Designing a minibinder against a bleomycin resistance protein

The target, a bacterial bleomycin resistance protein: MEFNRLTPELQVSNIAQSKLFYVKQLGFTVEFEREEDRFILISYEGSQLMLEEDHPEAWITEAPVFPRGRGINFQIEVNSLSSIIAKIKEYCITYFREPKEQWYRINNKEEGVKELLIQDPDGYLLRFQEYLGERDYTGLI

The starting binder, 83 residues long: SKEEELKEAQKILQKKFHKKGSATFSMLREDGKLRLLVTLFDKKLVKDFDKKAKELGLVEHDILNSSKYKKNKPAFLQYEIKD

A model of the two together, with the target as the first chain:
């Protein structure tokens, strides 16, 4: 089993609630699990997250506050945003930000993405993004 | 239907209690029963939330709602439509 070169580890308040959200509702894969440590490695189309339930010896800087992960969001590029949208509809998950198409200038072109944001059970902000391609920059007159 | 009633209740509760990521909502169907799953990040809202949910005809699922692990935990609440 291979870890990505960057693999975030999230302290979660209840691993069973996290597994319900990520695995059962959203369809993430459990790549590896250490039940005795209440730890899982999950993935979705190559993106990886480690989840570990709170414990006294966790590597944290300060006691976390809810919603967790303030100042961070995790961009998770997906092949099709419609698949995530279908899961959100099926399980009636609240949006932090509804799906929206955005185009960003990069030199003489624009790159397009469609993205949405939801929070996990601890408030960690997930940004699911589908790449839409490039187009010429029109530079409106 | 009970499913439509629960979805309507979720919309009302979201409108009242969800402000900029202050709560999350989802649903799960288990053993033919549809449940509303709620996380409240501000535990001070639990009483008001529960009161409103009951006014909308929801019943708290006692086994799955837990306040025993209060330190560093949000409120995890589950509701069903009253029979």
């Amino acid at each position: 089993m291979e870890f990505n070169r960057l693999t975030p580890e999230l302290q979660v308040s209840n691993i069973a609630q996290s597994k319900l959200f990520y695995v059962k509702q959203l369809g993430f894969t459990v790549e590896f699990e250490r039940e005795e440590d209440r730890f899982i490695l999950i993935s979705y189309e190559g993106s990886q997250l480690m989840l570990e339930e709170d414990h006294p010896e966790a590597w944290i800087t300060e006691a976390p506050v809810f919603p967790r992960g303030r100042g961070i969001n995790f961009q998770i590029e997906v092949n099709s945003l419609s698949s995530i949208i279908a899961k959100i509809k099926e399980y009636c998950i609240t949006y932090f930000r509804e799906p929206k198409e955005q185009w960003y200038r990069i030199n003489n072109k624009e790159e397009g993405v469609k993205e949405l944001l939801i929070q996990d059970p601890d408030g960690y902000l997930l940004r699911f993004q589908e790449y839409l391609g490039e187009r010429d920059y029109t530079g409106l007159i | 239907s009970k499913e439509e009633e629960l979805k309507e209740a979720q919309k009302i509760l979201q409108k009242k209690f969800h402000k900029k990521g202050s709560a999350t909502f989802s649903m799960l169907r288990e053993d033919g029963k549809l449940r509303l799953l709620v996380t409240l990040f501000d535990k001070k809202l639990v009483k008001d939330f529960d009161k409103k949910a009951k006014e909308l005809g929801l019943v708290e699922h006692d086994i799955l709602n837990s306040s025993k692990y209060k330190k560093n935990k949000p409120a995890f609440l589950q509701y069903e439509i009253k029979d």

The binder's first strand lies along the target's Tyr91 to Thr94 and reaches Gln25, with its first helix alongside. Other binder residues meet the target's loops around Phe66 and Pro121, and the region from Ser13 to Lys24. All structures and outcomes here are computed, and only experiments could confirm them.

Each variant is compared with the parent sequence, the best design so far. Substituted residues always belong to the binder, and the residues they touch belong to the target.

Q: Phe41, in a binder loop, rests against the target's Phe66, Pro67 and Pro121 to Gly123. What is the predicted binding outcome of tryptophan in place of Phe41?

A: An improvement. Trp41 keeps those contacts, reaches Gln119 and hydrogen bonds to the Pro121 backbone, although binder Gly21 loses its bond to Gln119. The larger ring probably covers this patch better, and it offers an NH that phenylalanine lacks. This variant becomes the parent sequence.

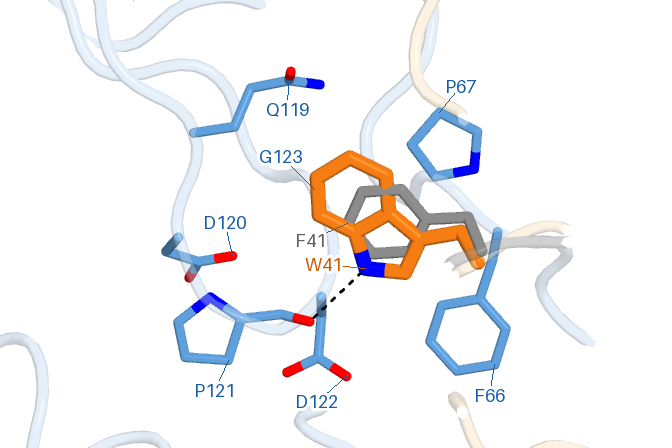
Tryptophan in place of Phe41 near the target's Phe66, Pro67 and Gln119 to Gly123, with the old side chain gray, the new one orange and target residues blue. Throughout, dashed lines are the polar contacts of just the one model drawn; a bond that most other predictions lack is treated as absent in the text.

Q: Gln10 hydrogen bonds to the Cys92 backbone, and Phe76 lies against Asn14, Gln17 and Pro121. Is binding predicted to be tighter or looser with phenylalanine in place of Gln10 and glutamine in place of Phe76?

A: Much looser, and no reliable binding pose emerges. Losing either the helix's hydrogen bond or the ring's packing could be responsible. The parent sequence stays.

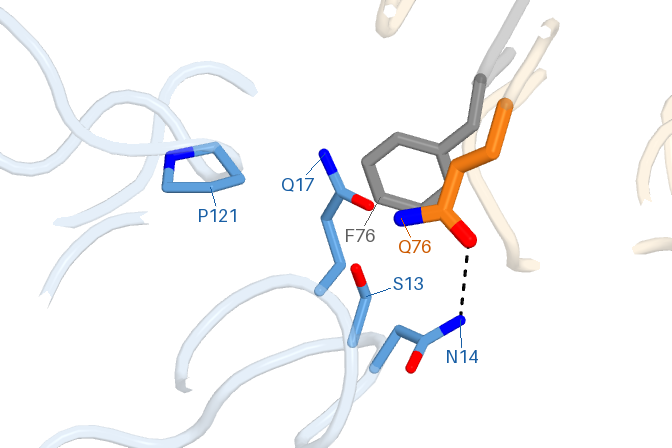
Glutamine in place of Phe76, with the target's Ser13, Asn14, Gln17 and Pro121.

Q: Gln14 hydrogen bonds to Thr94. Met27 touches Cys92 and bonds through its backbone to Gln25 and Tyr91, while Asn65 has no lasting contact. With glutamate in place of Gln14, glutamine in place of Met27 and aspartate in place of Asn65, how well is the binder expected to bind?

A: Probably better than before. The contacts at these positions are unchanged, so they do not explain the gain. All three substitutions carry forward.

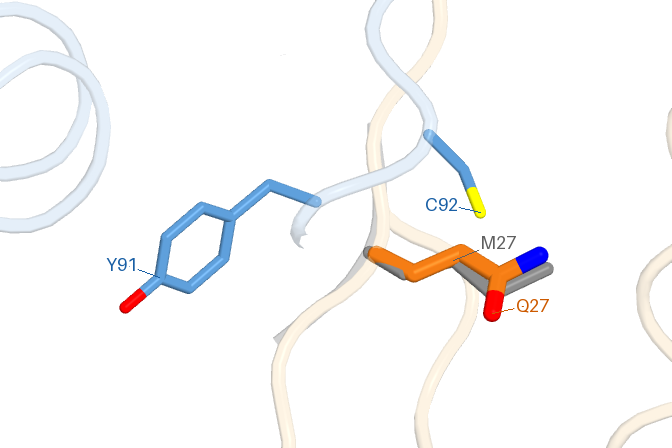
Glutamine in place of Met27, with the target's Tyr91 and Cys92.

Q: Loop residues Asp62 and Leu64 make no steady contact with the target. Are proline in place of Asp62 and glutamate in place of Leu64 predicted to harm or help the complex?

A: To help. Neither new residue settles against the target, but binder Ser66 gains hydrogen bonds to Asn14 and Arg38, and binder Leu37 now meets Leu20. Proline may stiffen the loop, or glutamate may suit the solvent better than leucine. Both join the parent sequence.

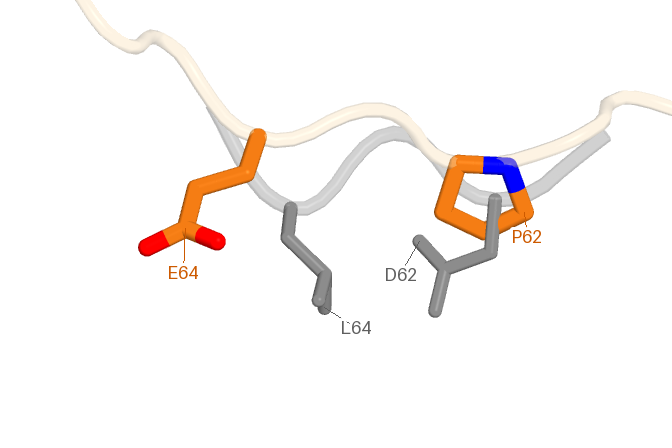
Proline in place of Asp62 and glutamate in place of Leu64, with no target residue near enough to draw.

Q: Gly21 grazes Pro67, and Lys73 hydrogen bonds to the Ser13 backbone. Is a variant with proline in place of Gly21 and isoleucine in place of Lys73 predicted to bind more weakly than the parent sequence, or more strongly?

A: Far more weakly, by prediction, so it is dropped. Pro21 rests on Pro67, and Ile73 touches Ser13 without the hydrogen bond. Binder Tyr69 loses Asp54 and binder Phe76 loses Pro121. The missing bond or a distorted loop may be the cause.

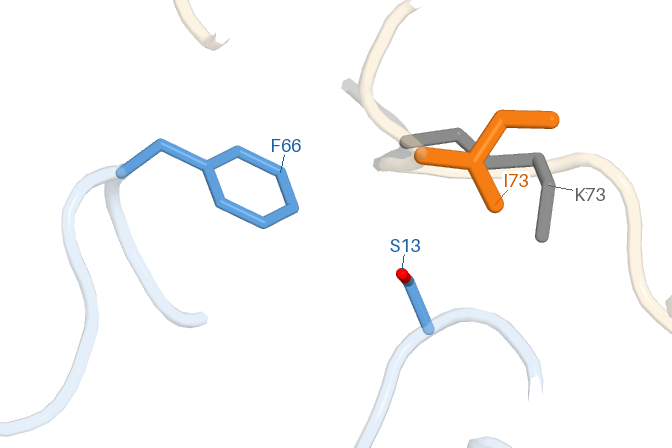
Isoleucine in place of Lys73, with the target's Ser13 and Phe66.

Q: Ser26 hydrogen bonds to Gln25 and touches Ile93, while Gly21 skims Pro67. What is the computed outcome of tryptophan in place of Gly21 and leucine in place of Ser26?

A: A large reduction, with no dependable pose. Both add bulk where there may be little room, and leucine has no hydroxyl to offer Gln25. Neither is kept.

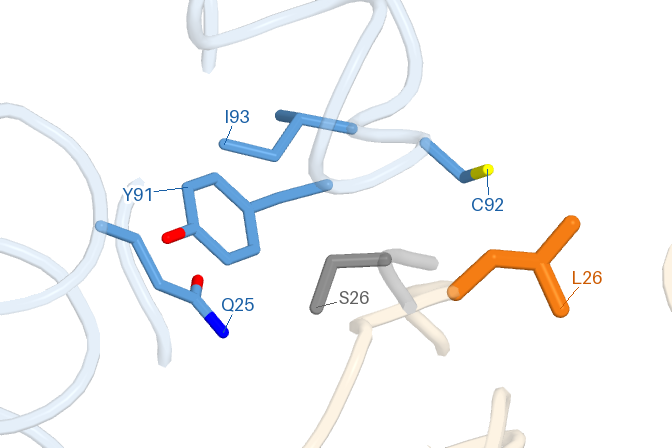
Leucine in place of Ser26, with the target's Gln25 and Tyr91 to Ile93.

Q: Phe25 bonds through its backbone to Thr94, Trp41 covers the Phe66 and Pro121 patch, and Ser66 bonds to Asn14 and Arg38. Is predicted binding tighter or looser with valine in place of Phe25, isoleucine in place of Trp41 and tyrosine in place of Ser66?

A: Far looser, and the binder cannot be placed with confidence. Isoleucine lacks tryptophan's broad face and NH, a plausible cause, though three regions change at once. The parent sequence stands.

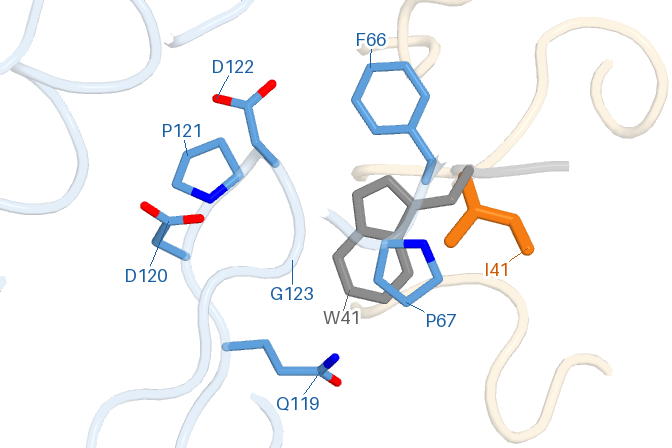
Isoleucine in place of Trp41, with the variant laid onto the earlier design's pose, near the target's Phe66, Pro67 and Gln119 to Gly123.

Q: Phe25 pairs with Thr94, and Tyr69 lies across Asp54, His55 and Pro56. Asn72 bonds to the Pro64 backbone and, through its own backbone, to Arg68. With methionine in place of Phe25, leucine in place of Tyr69 and glutamine in place of Asn72, how well is the binder expected to bind?

A: Probably less well, so nothing is kept. Met25 preserves the pairing, but Leu69 reaches only Asp54, and Gln72 loses the Pro64 bond. Glutamine may be too long to position its amide as asparagine does.

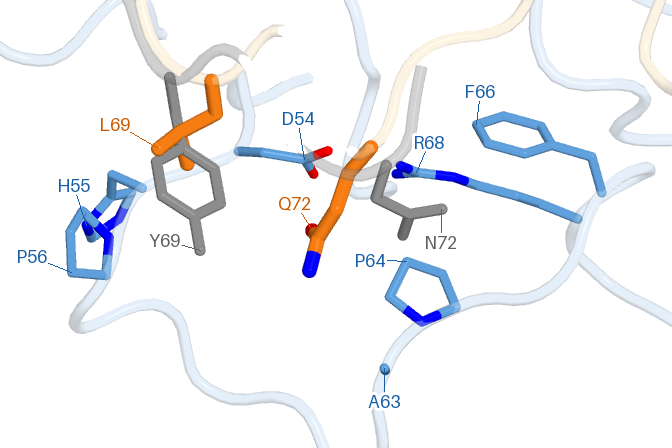
Glutamine in place of Asn72 and leucine in place of Tyr69, with the target's Asp54 to Pro56, Pro64 and Arg68.

Q: His18 touches Thr94, Lys20 has no lasting contact, and Trp41 spans the Phe66 and Pro121 patch. Are tyrosine in place of His18, glycine in place of Lys20 and phenylalanine in place of Trp41 predicted to be harmful or helpful?

A: Very harmful, and the variant is discarded. Tyr18 leaves Thr94, Gly20 makes no steady contact, and Phe41 holds only Phe66. Undoing the earlier tryptophan gain probably accounts for part of the loss.

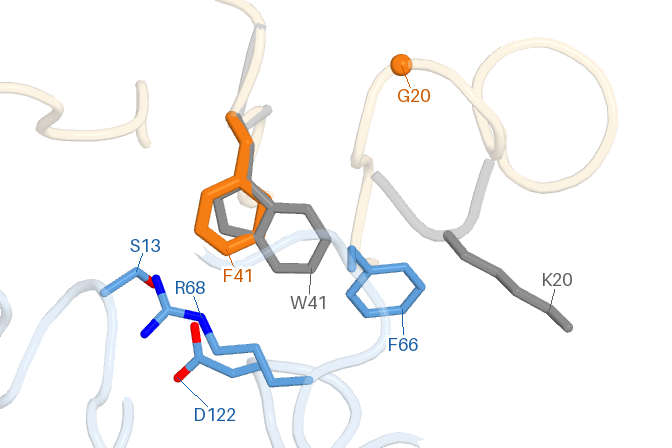
Phenylalanine in place of Trp41 and glycine in place of Lys20, with the old binder laid onto the new pose, near the target's Ser13, Phe66, Arg68 and Asp122.

Q: Ser67 touches Asn14, Tyr69 covers Asp54 to Pro56, and Lys20 has no steady partner. Would glycine in place of both Lys20 and Ser67, with aspartate in place of Tyr69, make predicted binding weaker or stronger?

A: Probably neither; it is roughly equal, and the parent sequence stays. None of the new residues holds on to the target, and binder Ser66 loses its bonds to Asn14 and Arg38. These contacts appear dispensable, at least in this combination.

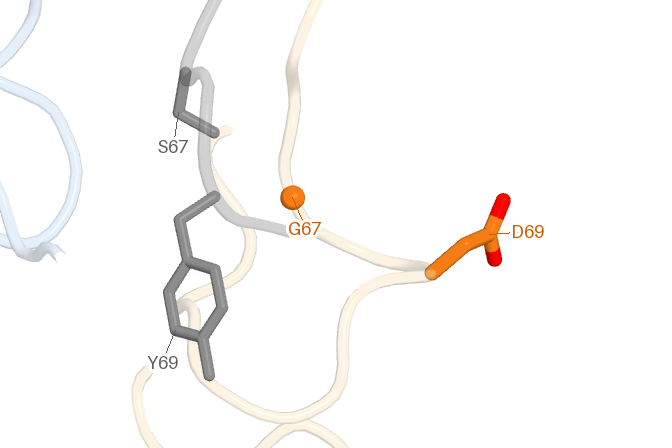
Aspartate in place of Tyr69 and glycine in place of Ser67, with the old binder laid onto the new pose and no target residue near enough to draw.

Q: Gln10 bonds to the Cys92 backbone, His18 touches Thr94, and Ser67 touches Asn14. What is the predicted outcome of histidine in place of Gln10, asparagine in place of His18 and lysine in place of Ser67?

A: A large reduction, so none is adopted. His10 touches Cys92 without bonding, Asn18 only brushes Thr94, and Lys67 finds no steady partner. Binder Lys7 also loses Cys92, and binder Gln27 its bond to Gln25. A loosened hold around Cys92 is a likely reason.

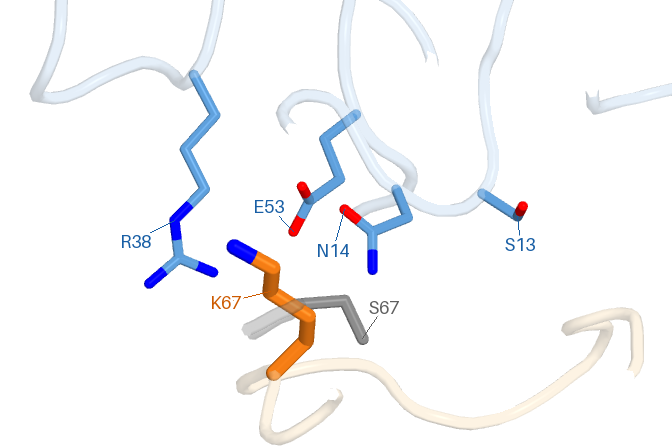
Lysine in place of Ser67, with the target's Ser13, Asn14, Arg38 and Glu53.

Q: Glu14 bonds to Thr94, Lys71 grazes Asp54, and Asn72 bonds to Pro64 and Arg68. Is modelled binding tighter or looser with proline in place of Glu14, phenylalanine in place of Lys71 and aspartate in place of Asn72?

A: Much looser, and the parent sequence remains. Phe71 gains packing on Asp54 to Pro56, but Pro14 leaves Thr94, and Asp72 trades its bonds for contact with Phe66. Proline may disrupt the helix, and aspartate cannot donate a hydrogen bond to a backbone carbonyl.

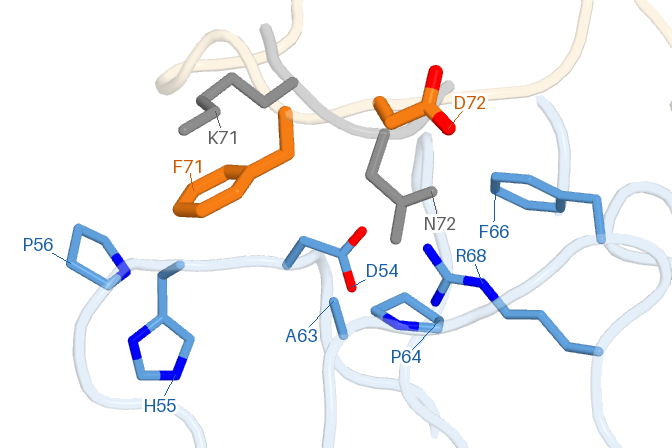
Aspartate in place of Asn72 and phenylalanine in place of Lys71, with the target's Asp54 to Pro56, Pro64, Phe66 and Arg68.

Q: Lys68 lies against Arg38 and bonds through its backbone to Glu53, while Asn72 bonds to Pro64 and Arg68. With leucine in place of Lys68 and isoleucine in place of Asn72, how well is the binder expected to bind?

A: Probably less well, so both are dropped. Leu68 keeps the lysine's contacts. Ile72 retains the Arg68 bond but merely touches Pro64, and binder Lys73 loses its Ser13 bond. Nonpolar packing seems a poor replacement for asparagine's hydrogen bond.

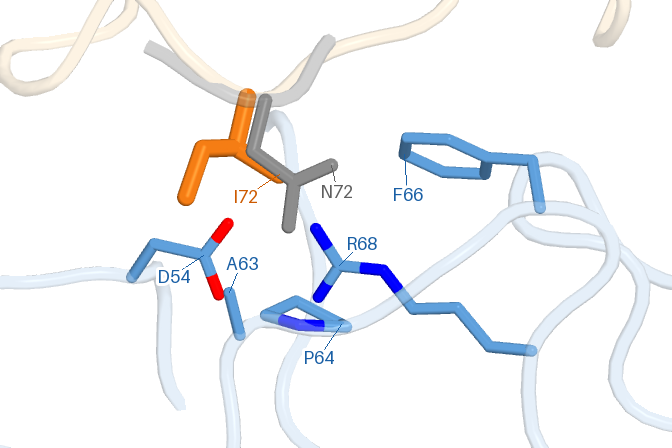
Isoleucine in place of Asn72, with the target's Ala63, Pro64, Phe66 and Arg68.

Q: Glu14 hydrogen bonds to Thr94, which His18 also touches. Are arginine in place of Glu14 and tyrosine in place of His18 predicted to harm or help the complex?

A: To harm it, and neither is kept. Arg14 touches Thr94 without bonding, and Tyr18 shifts to a faint contact with Tyr95 and Phe96. The larger side chains may fit poorly around the threonine.

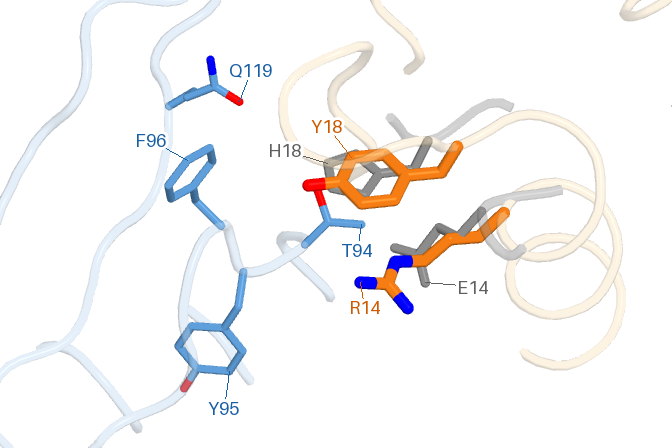
Tyrosine in place of His18 and arginine in place of Glu14, with the target's Thr94 to Phe96 and Gln119.

Q: Phe25 pairs with Thr94, and Leu37 rests on Leu20. Is a variant with methionine in place of Phe25 and asparagine in place of Leu37 predicted to bind more weakly or more strongly?

A: Much more weakly, most likely, so the parent sequence stays. Met25 keeps its backbone bonds, but Asn37 only skims Leu20 and Gln25, and binder residues 66 to 68 lose contacts with Arg38 and Asn14. A polar amide is probably a poor partner for the target's leucine, though the missing ring may also matter.

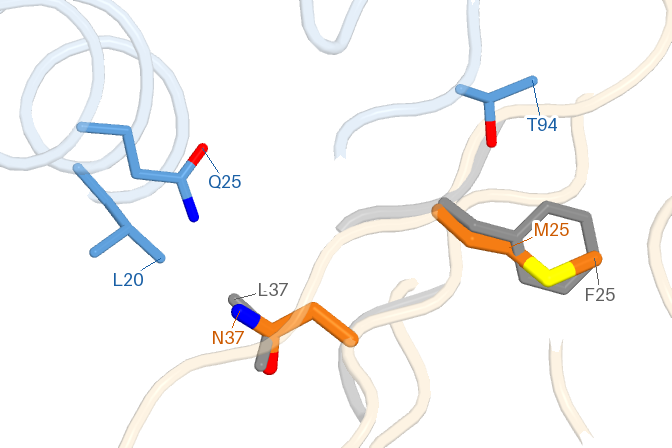
Methionine in place of Phe25 and asparagine in place of Leu37, with the target's Leu20, Gln25 and Thr94.

Q: Phe25 pairs with Thr94, Ser26 bonds to Gln25 and touches Ile93, and Phe76 meets Asn14, Gln17 and Pro121. What is the predicted outcome of leucine in place of Phe25, alanine in place of Ser26 and tyrosine in place of Phe76?

A: A large reduction, and all are discarded. Leu25 keeps the pairing, Ala26 loses the Gln25 bond, and Tyr76 gains a bond to Ser13 but leaves Pro121. Binder Gln27 also releases Gln25, while binder Leu28 and Leu37 leave Leu20, suggesting a weakened grip on that target helix.

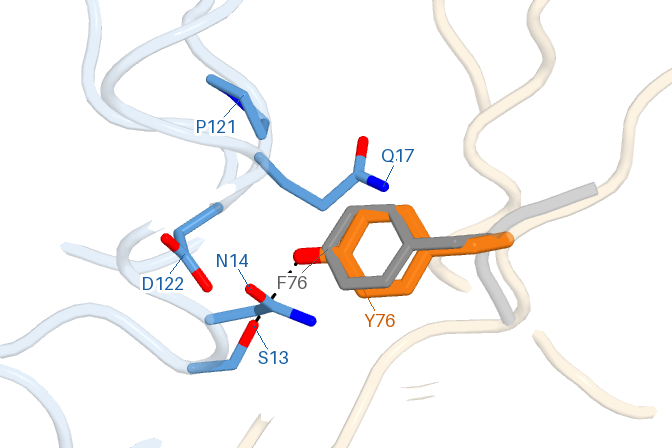
Tyrosine in place of Phe76, with the target's Ser13, Asn14, Gln17 and Pro121.

Q: Lys20 has no lasting contact, Gly21 grazes Pro67, and Ile63 grazes Gln17. Is predicted binding tighter or looser with proline in place of Lys20, serine in place of Gly21 and leucine in place of Ile63?

A: Neither, really, so the parent sequence stands. Pro20 meets Phe96 and bonds through its backbone to Gln119, Ser21 still skims Pro67, and Leu63 has no steady contact. These positions seem to tolerate some change, but the added contacts bring no clear gain.

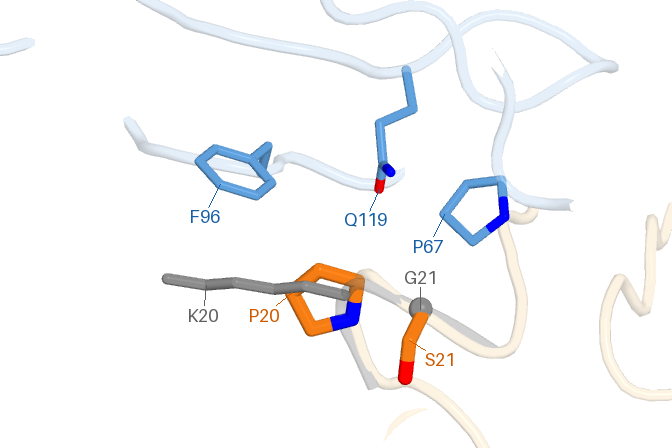
Proline in place of Lys20 and serine in place of Gly21, with the target's Pro67, Phe96 and Gln119.

Q: Ser66 bonds to Asn14 and Arg38, and Asn72 to Pro64 and Arg68. With aspartate in place of Ser66 and methionine in place of Asn72, how well is the binder predicted to bind?

A: Probably less well, and neither is kept. Asp66 forms a salt bridge with Arg38 but gives up Asn14. Met72 lies against Ala63 and Pro64 without the Pro64 bond, and binder Lys73 again releases Ser13. The salt bridge apparently cannot offset these losses.

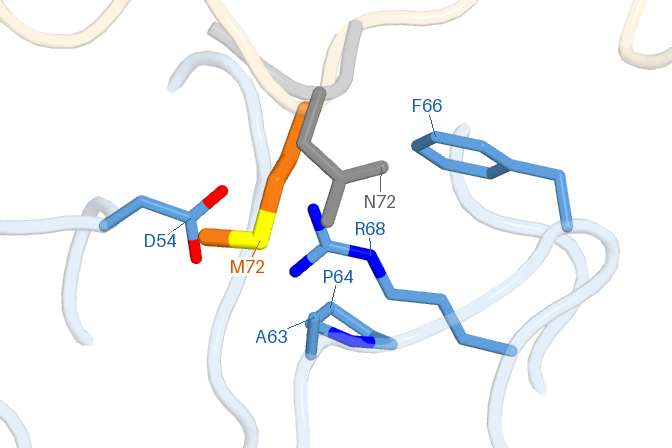
Methionine in place of Asn72, with the target's Ala63, Pro64, Phe66 and Arg68.

Q: Thr24 brushes Thr94, Gln119 and Asp120, Trp41 covers the Phe66 and Pro121 patch, and Tyr69 lies on Asp54 to Pro56. Are glutamate in place of Thr24, valine in place of Trp41 and glutamine in place of Tyr69 predicted to be harmful or helpful?

A: Very harmful, with no trustworthy pose, so the variant is dropped. Valine is probably too small for the patch, and Glu24 may be repelled by the target's Asp120.

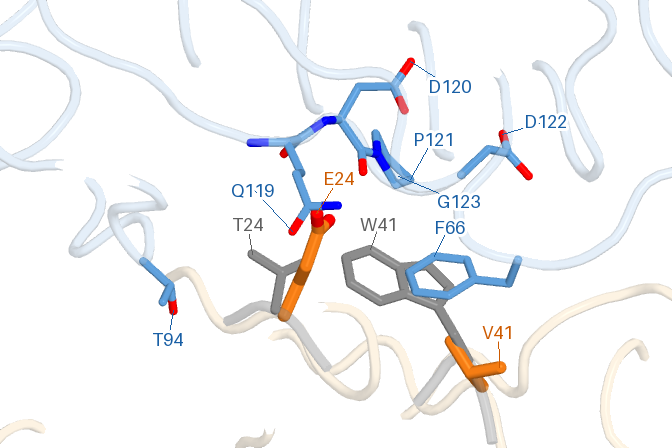
Valine in place of Trp41 and glutamate in place of Thr24, with the target's Phe66, Thr94 and Gln119 to Gly123.

The best design overall is the fourth variant, carrying Glu14, Gln27, Trp41, Pro62, Glu64 and Asp65. It is predicted to bind far better than the starting binder, with a confidently modelled interface in which Asp65 also bonds to the target's Asn14.

Its sequence is: SKEEELKEAQKILEKKFHKKGSATFSQLREDGKLRLLVTLWDKKLVKDFDKKAKELGLVEHPIEDSSKYKKNKPAFLQYEIKD

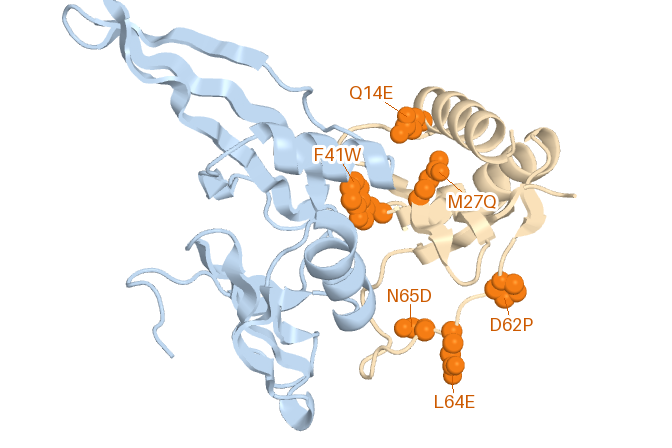
The final complex, with the target pale blue, the binder pale orange and side chains that differ from the start as orange spheres.

The predictions most clearly favor tryptophan at binder position 41, covering the target's Phe66, Pro67 and Pro121 and bonding to the Pro121 backbone. Proline at 62 and glutamate at 64 help as a pair, apparently indirectly.

The remaining preferences are inferred from combined substitutions. Binder residues 25 to 27 should stay paired with the target's Tyr91 to Thr94, with Ser26 bonding to Gln25. Phe25 seems worth keeping, perhaps because it supports the binder's fold. The predictions also favor hydrogen-bonding side chains at binder positions 10 and 14, facing Cys92 and Thr94, and histidine at 18. They favor nonpolar Leu37 against the target's Leu20, Phe76 against its Gln17 and Pro121, and Asn72 and Lys73 bonding to its backbone at Pro64 and Ser13.

Binder positions 20, 63, 67 and 69 look more forgiving. The predictions argue against shrinking Trp41, putting proline in the first helix, adding bulk at 21 or 26, and exchanging the hydrogen bonds of Gln10, Glu14 or Asn72 for packing alone.